The target is a putative transcriptional regulator of the lambda-repressor family from Gammaproteobacteria, and the sequence used may be one domain of it. The binder is a 90-residue minibinder. Structures and rankings alike came from computation; nothing here was measured in an assay.

Target sequence: MSSKLYERVREARKLTGLTQEALALDLAVTRSAVAQWEMADGTAPAVEHLSALARRSGLTFEYLATGRGERVFGEPLSVAEDPLHYRHLSDQQARLLDGFETLSPRQRAGLLDLIGTGKHRR

Starting binder sequence: SRIKEALEKNPHAREAFSRMEEIASRLEERDGGSPEAKRRAKNYIDLFLELFEQGLDKRESDENKMSDEEFNRYLEDAVEVIQDDVDLLA

Predicted starting complex, target first:
């Protein structure tokens, strides 16, 4: 199960190091609004406030808003996301990466040794 | 007030408020009991009361009706998010 929005908002505020009051002042909202955002049955933040919170926390907006995608820049995407969208790969390259994902760890290591992308030469 | 009436009728609400009072008391003691520490502790109590009242508004709204169990969880959640906020203080 993916996390809930309110749980990700809690995570985000903790990452900022700001109290609810300090974050509220920074975003020009009430402290009770910030508290509500972090509660299971509370009021959800508006999109503009999620965007600002993402920037201040270092979390990506996609992760904060949806629970999907990179949590922070440079983190591997979930299996539900296509990691190839960052690069325009040829059909052959995309198929190779898809096949690689189906391999066991041992098979992956063997393939990397074969094509020279694993550890340096023995 | 609506809060006082709810506290009289709801043991879970009384428990949540008691936990909130404990949080505020510990925060005040941690900061030496100064006038500033007392104001900070009071500010957290005021925040809880504000959230409590907003929860009562939600219970009465046709748009956001809460069951008794949902309201009790809402109050517990309010205490927890305040505790987390207090834990961030230097």
């Amino acid at each position: 199960m993916s996390s809930k929005l309110y749980e990700r908002v809690r995570e985000a505020r903790k990452l900022t190091g700001l109290t609810q009051e300090a974050l509220a002042l920074d975003l020009a909202v009430t402290r009770s609004a910030v508290a509500q955002w972090e509660m299971a049955d509370g009021t959800a933040p508006a999109v503009e406030h999620l965007s600002a919170l993402a920037r201040r926390s270092g979390l990506t907006f996609e992760y904060l808003a949806t629970g999907r995608g990179e949590r922070v820049f440079g983190e591997p995407l979930s299996v539900a996301e296509d990691p190839l969208h960052y690069r325009h790969l040829s059909d052959q390259q995309a198929r190779l990466l898809d096949g690689f994902e189906t391999l066991s760890p041992r098979q992956r290591a063997g393939l990397l040794d074969l094509i020279g992308t694993g550890k340096h030469r023995r | 007030s609506r809060i006082k009436e709810a506290l009289e009728k709801n043991p879970h609400a009384r428990e949540a408020f008691s936990r909130m009072e404990e949080i505020a008391s510990r925060l005040e003691e941690r900061d030496g009991g100064s006038p500033e520490a007392k104001r900070r502790a009071k500010n957290y109590i005021d925040l809880f009361l504000e959230l409590f009242e907003q929860g009562l508004d939600k219970r009465e709204s046709d748009e956001n009706k809460m069951s008794d169990e949902e309201f009790n969880r809402y109050l517990e959640d309010a205490v927890e998010v305040i505790q987390d906020d207090v834990d961030l203080l230097a």

The starting design was modelled with two of its helices, the third and fourth, against the target. Helix 3 lay along target residues Arg31, Ser32, Ala35 and Gln36. There the backbone of binder Asn43 hydrogen-bonded to Arg31, Leu47 and Leu51 supplied greasy contact, and Glu50 and Gln54 hydrogen-bonded to Ser32. Helix 4 crossed the target loop around Met39 to Asp41, with Tyr74, Asp77, Ala78 and Val81 all touching Met39. Further along, its acids faced target bases: Asp77 paired with Arg10, Asp84 with Lys14 and Asp85 with Arg13. Each variant below was compared with the incumbent, the best design up to that point.

The first variant was N43H/V81D. Asn43 held Arg31 through its backbone, while Val81, on helix 4, rested against target Glu38 and Met39 and made a backbone hydrogen bond to Gln20. The variant was far inferior by the score, and the starting design stayed the incumbent. The model gave no reliable placement, so there are no new contacts to read. An acid at 81 would probably sit poorly beside Met39 and the like-charged Glu38, but N43H changed too and may share the blame.

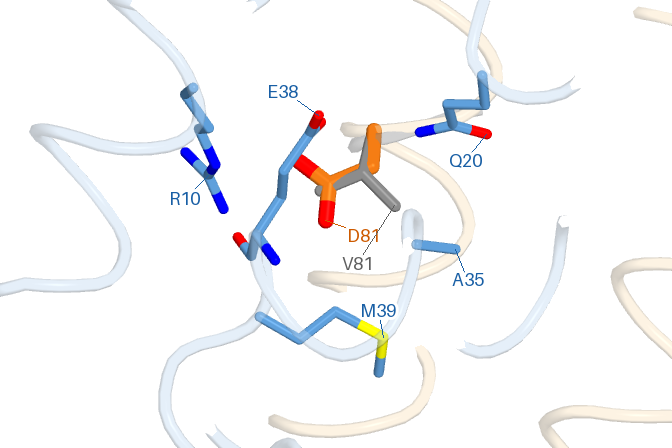
Binder V81D (new side chain orange, old one gray) laid onto the earlier design's pose, with target Arg10, Gln20, Ala35, Glu38 and Met39 in blue. Only one of the repeated predictions is pictured each time, with dashes for its possible hydrogen bonds; the text goes by what most predictions agree on, which may be fewer bonds.

N43H/V81I paired the same histidine with a greasy residue at 81, replacing the same two sets of contacts. This variant, too, was predicted to bind far worse, and it was dropped. Ile81 still packed against Met39 and now Ala35, but the hydrogen bond to Gln20 was gone, His43 made only slight contact with Arg31, and Ala78 lost its hold on Met39. The bulkier histidine may have fitted badly near Arg31, though the pair of substitutions doesn't settle it.

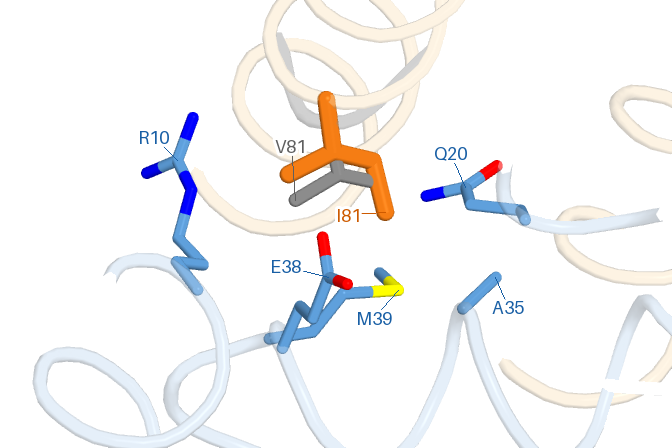
Binder V81I beside target Arg10, Gln20, Ala35, Glu38 and Met39.

In N43D/A78M, one substitution was again at the Arg31 contact, and the other was at Ala78, a small helix 4 residue packed on Met39. The score hardly moved, and the incumbent was kept. Asp43 lost the bond to Arg31 and came near target Glu21, a like charge. Met78 touched Met39 only lightly, and Leu51 and Leu89 each lost a contact. Those losses would suggest a poorer design, so the contacts do not explain the level result.

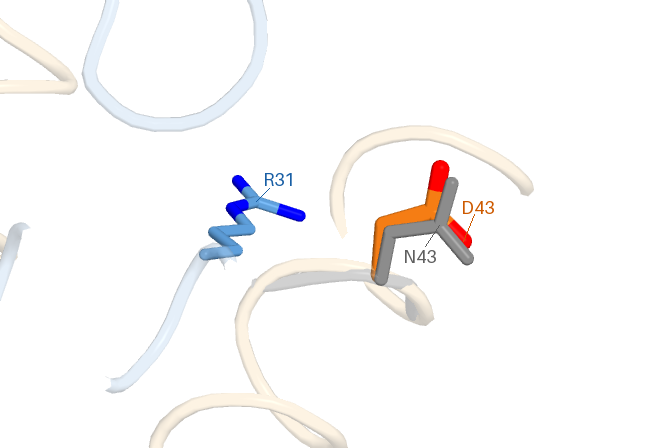
Binder N43D beside target Arg31.

D85K/L89K changed two residues near the end of helix 4. Asp85 made a salt bridge with Arg13, packed on Thr19 and Gln20 and hydrogen-bonded to the backbone of Gln20; Leu89 packed on Thr19. By the score the variant was far inferior, and the incumbent stood. No dependable pose came out. The likely problem is charge, since a lysine at 85 would face Arg13 with the wrong sign, but the share due to L89K is unknown.

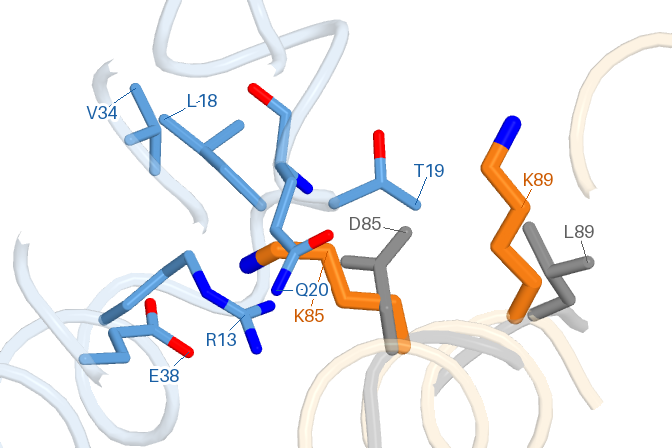
Binder D85K and L89K laid onto the earlier design's pose, with target Arg13, Leu18, Thr19, Gln20, Val34 and Glu38.

E70Q/Y74W came next, both on helix 4. Glu70 only grazed target Asp41, whereas Tyr74 hydrogen-bonded to Gln36 and packed on Met39 and Asp41. The variant was predicted to bind better and became the incumbent. Trp74 gave up the hydrogen bond but packed on Gln36, Met39, Asp41 and Gly42, while Gln70 still made only slight contact with Asp41. Elsewhere Glu80 gained a salt bridge with Arg10, and Val81 lost its bond to Gln20. The larger aromatic surface of tryptophan probably helped, although E70Q, which removed a negative charge near Asp41, cannot be ruled out as a contributor.

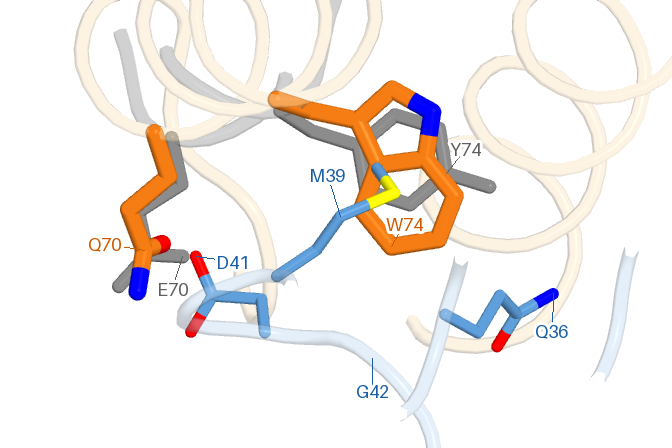
Binder Y74W and E70Q beside target Gln36, Met39, Asp41 and Gly42.

I23T was a single substitution on helix 2, where Ile23 had no steady contact with the target. The variant ranked level with the incumbent, which was retained. Thr23 did not reach the target either, which fits the lack of effect.

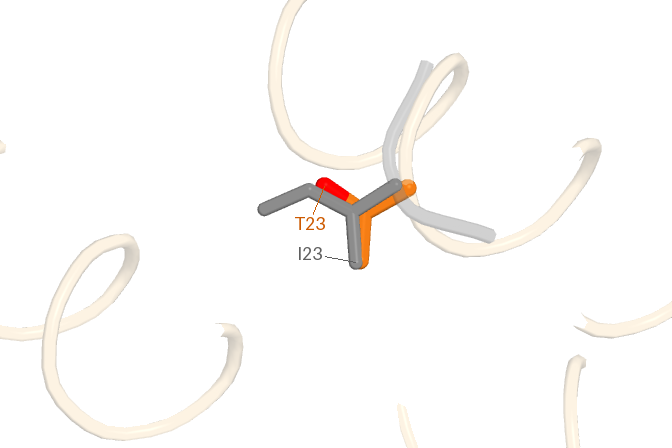
Binder I23T, with no target residue close enough to be drawn.

D77S/L89V returned to helix 4. In the incumbent, Asp77 packed on Met39 and its side chain hydrogen-bonded to the backbone of Ala40; Leu89 packed on Thr19. The variant was inferior by the score and was not carried forward. Ser77 kept Met39 but lost the bond to Ala40, Val89 made little contact with Thr19, and the salt bridge between Glu80 and Arg10 disappeared. Serine is shorter than aspartate and carries no charge, which may be why it failed to replace it, but the smaller residue at 89 could also have cost something.

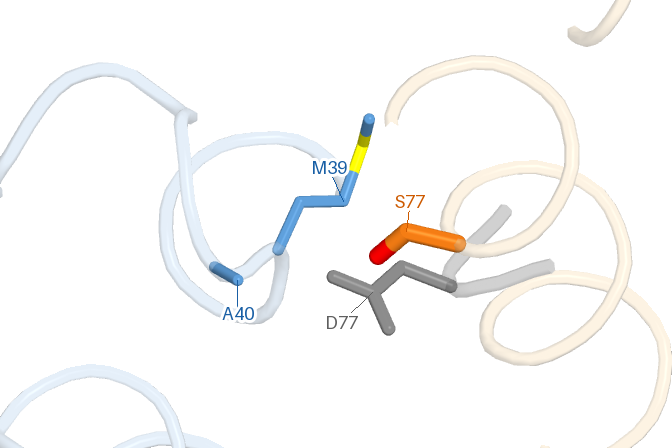
Binder D77S beside target Met39 and Ala40.

D77Y tested the same position alone, against the same contacts with Met39 and Ala40. The prediction was for far worse binding, so the incumbent remained. The modelled pose was not trustworthy enough to list contacts. Tyrosine is much bulkier than aspartate and lacks its charge, and either difference could plausibly have upset this part of the interface.

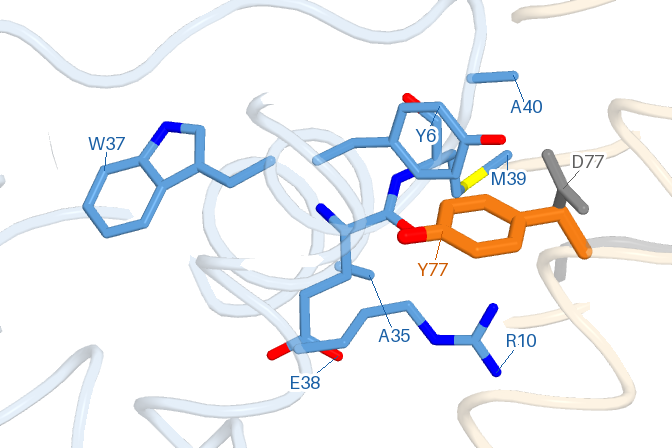
Binder D77Y laid onto the earlier design's pose, with target Tyr6, Arg10, Ala35, Trp37, Glu38, Met39 and Ala40.

R73K/D85E made two substitutions that each kept the sign of the charge. Arg73 had only a glancing contact with Ala40, while Asp85 had its salt bridge with Arg13 and its contacts with Thr19 and Gln20. The result was far inferior by the score, leaving the incumbent in place. Glu85 still packed on Thr19 and Gln20 and kept the hydrogen bond to the backbone of Gln20, but not the salt bridge with Arg13. Lys73 had no steady contact, and Glu80 lost Arg10. The longer glutamate side chain seems to have suited Arg13 less well, with R73K as a possible second cause.

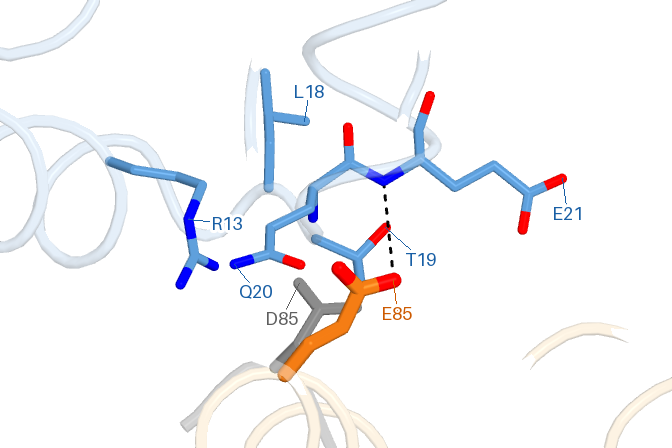
Binder D85E beside target Arg13, Leu18, Thr19, Gln20 and Glu21.

L51Y/L88M changed one leucine on each contacting helix. Leu51 packed on Ser32, Ala35 and Met39; Leu88 lightly touched a stretch from Arg13 to Thr19. The variant was predicted to bind far worse and was set aside. With no settled pose, its contacts are unknown. Tyrosine is larger and more polar than leucine and may not have fitted against Ala35 and Met39, but the effect of L88M was not separated.

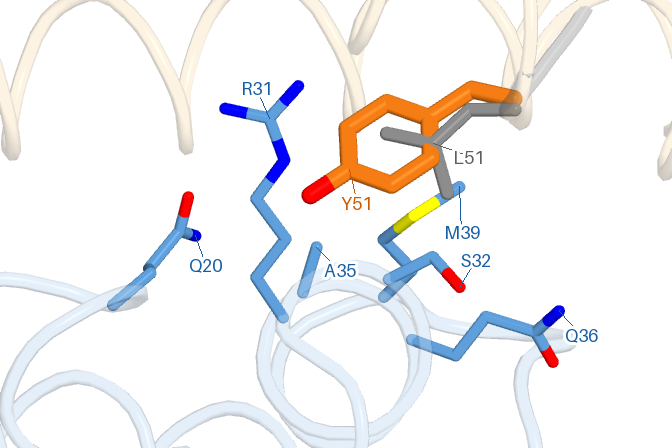
Binder L51Y laid onto the earlier design's pose, with target Gln20, Arg31, Ser32, Ala35, Gln36 and Met39.

W74Y/E80D put tyrosine back at 74 and shortened the acid at 80. Trp74 packed on Gln36, Met39, Asp41 and Gly42, and Glu80 formed a salt bridge with Arg10. This combination was inferior by the score, and the incumbent held. Tyr74 regained its hydrogen bond to Gln36 but packed only on Met39, and Asp80 reached nothing steadily, even though Leu51 and Ala78 each gained a contact. Less aromatic packing and an acid too short for Arg10 are both reasonable explanations, and they cannot be told apart here.

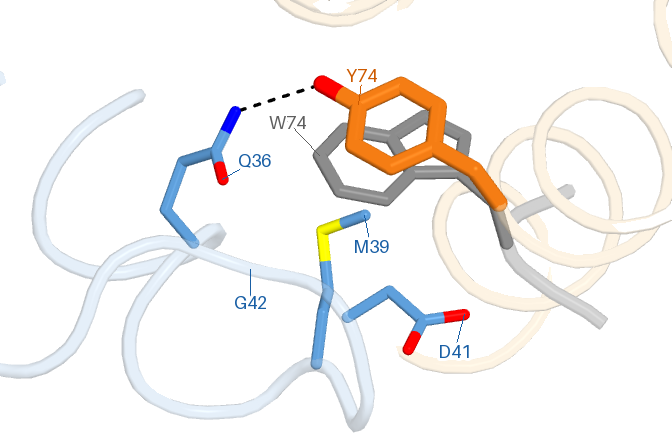
Binder W74Y beside target Gln36, Met39, Asp41 and Gly42.

N43S was made alone, at the start of the helix 3 contact, where the backbone of Asn43 bonded to Arg31. The variant was superior by the score and took over as the incumbent. Ser43 kept the backbone hydrogen bond and added one from its side chain to the same arginine. A small polar residue therefore seems to suit this spot, and here no other substitution clouds the reading.

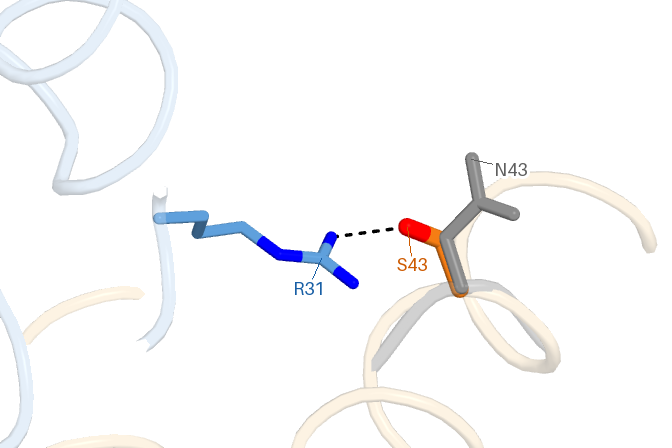
Binder N43S beside target Arg31.

K58E/D84H altered the charge at two sites. Lys58, on helix 3, lightly touched Gln36, Asp41 and Thr43, while Asp84 packed on Lys14 and made a salt bridge with it. The variant was predicted to bind far worse, and the incumbent was unchanged. No firm pose was produced. Both substitutions plausibly hurt the charge match, with Glu58 near target Asp41 and His84 in place of the acid facing Lys14; which mattered more is open.

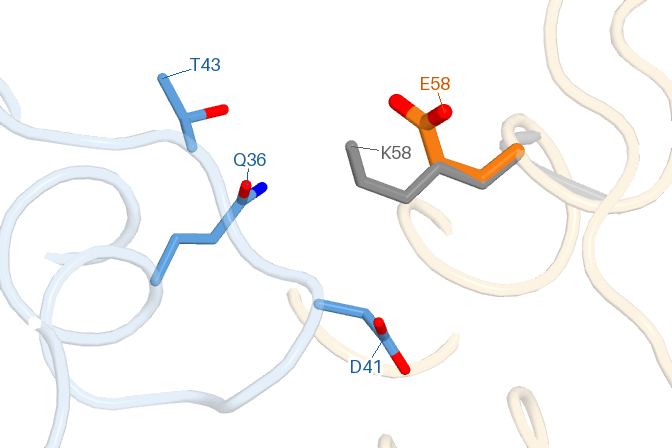
Binder K58E laid onto the earlier design's pose, with target Gln36, Asp41 and Thr43.

E5R/K58R kept a positive charge at 58 and reversed the charge at 5, a helix 1 position with no steady target contact. It came out about even with the incumbent, which stayed. Arg58 made a side-chain hydrogen bond to the backbone of Asp41, and Arg5 still touched nothing steadily. The extra bond brought no visible gain, and the contacts do not show why.

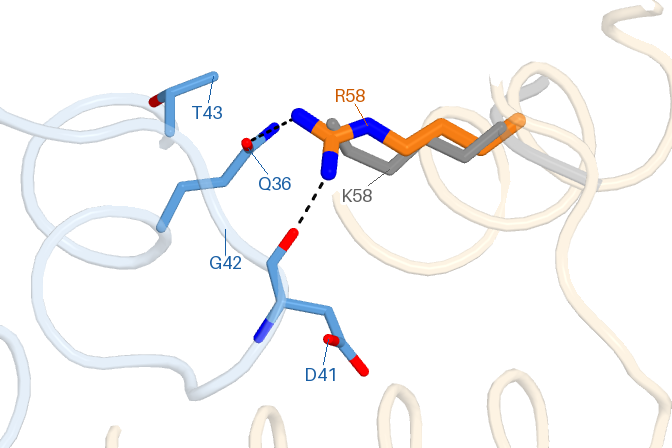
Binder K58R beside target Gln36, Asp41, Gly42 and Thr43.

D85E was then tried on its own, against Asp85's salt bridge with Arg13 and its contacts with Thr19 and Gln20. It was inferior by the score, and the incumbent was kept. Glu85 held on to Thr19 and Gln20 but again lost Arg13, and Glu80 again lost Arg10. With one substitution only, the penalty belongs to the extra length at 85, and the missing salt bridge is its likeliest cause.

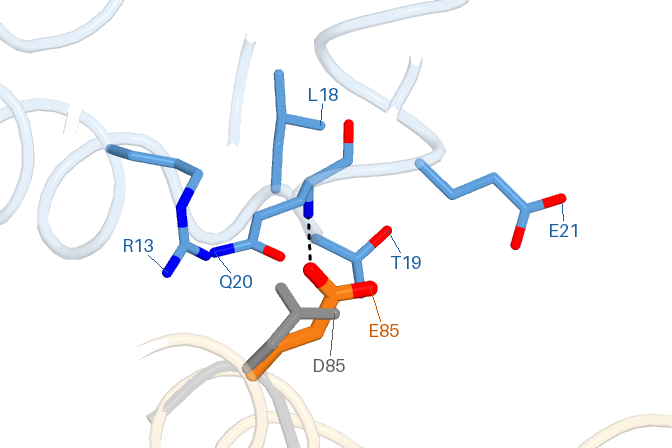
Binder D85E, as a single substitution, beside target Arg13, Leu18, Thr19, Gln20 and Glu21.

E8A removed a charged side chain from helix 1, where Glu8 had no steady contact with the target. The variant and the incumbent were practically tied, and the incumbent was not replaced. Ala8 made no steady contact either, in keeping with a position away from the interface.

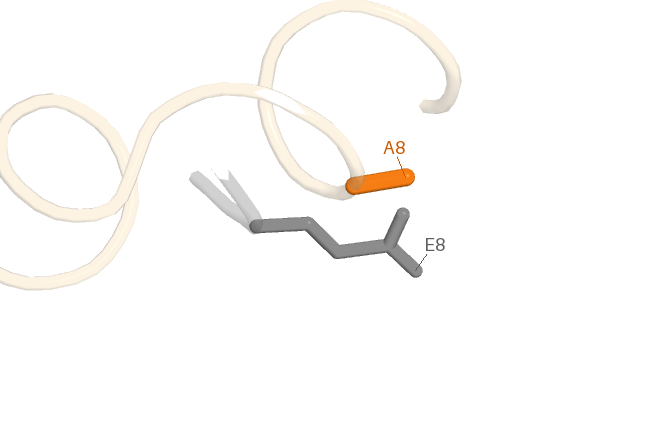
Binder E8A, with no target residue close enough to be drawn.

The best design overall was therefore the start carrying N43S/E70Q/Y74W, predicted to bind far better than the start itself.

Final binder sequence: SRIKEALEKNPHAREAFSRMEEIASRLEERDGGSPEAKRRAKSYIDLFLELFEQGLDKRESDENKMSDEQFNRWLEDAVEVIQDDVDLLA

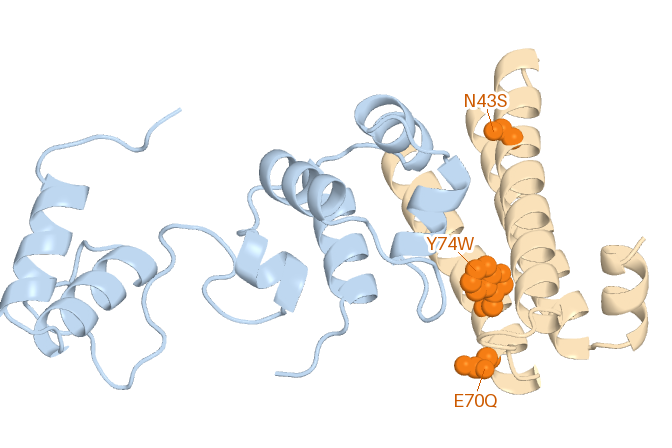
The whole final complex, with the target in pale blue, the binder in pale orange and the side chains that differ from the start as orange spheres.

The predictions favor a binder that lays two helices against this target and matches each part of it. Near Arg31, position 43 favored a small polar serine; histidine appeared only in much poorer pairs. Against Ser32, Ala35 and Met39, the helix 3 leucines at 47 and 51 carried the greasy contact, and the one variant with tyrosine at 51 did badly, though L88M came with it. Around Met39 to Gly42, a broad aromatic at 74 looked best, with tryptophan ahead of tyrosine in both comparisons, each made alongside another substitution.

The target's basic residues call for acids on helix 4. Aspartate at 85 suited Arg13, and even glutamate was worse there. Aspartate at 77 bonded to the backbone of Ala40, and neither serine nor tyrosine replaced it well. Glu80 paired with Arg10 and Asp84 with Lys14, but both were changed only in company, so their individual worth is less certain. A positive charge at 58, near Asp41, is the safer choice. What to avoid is lysine facing Arg13, an acid beside Glu38, and bulk at 77. Substitutions at 8 and 23, away from the target, made little difference.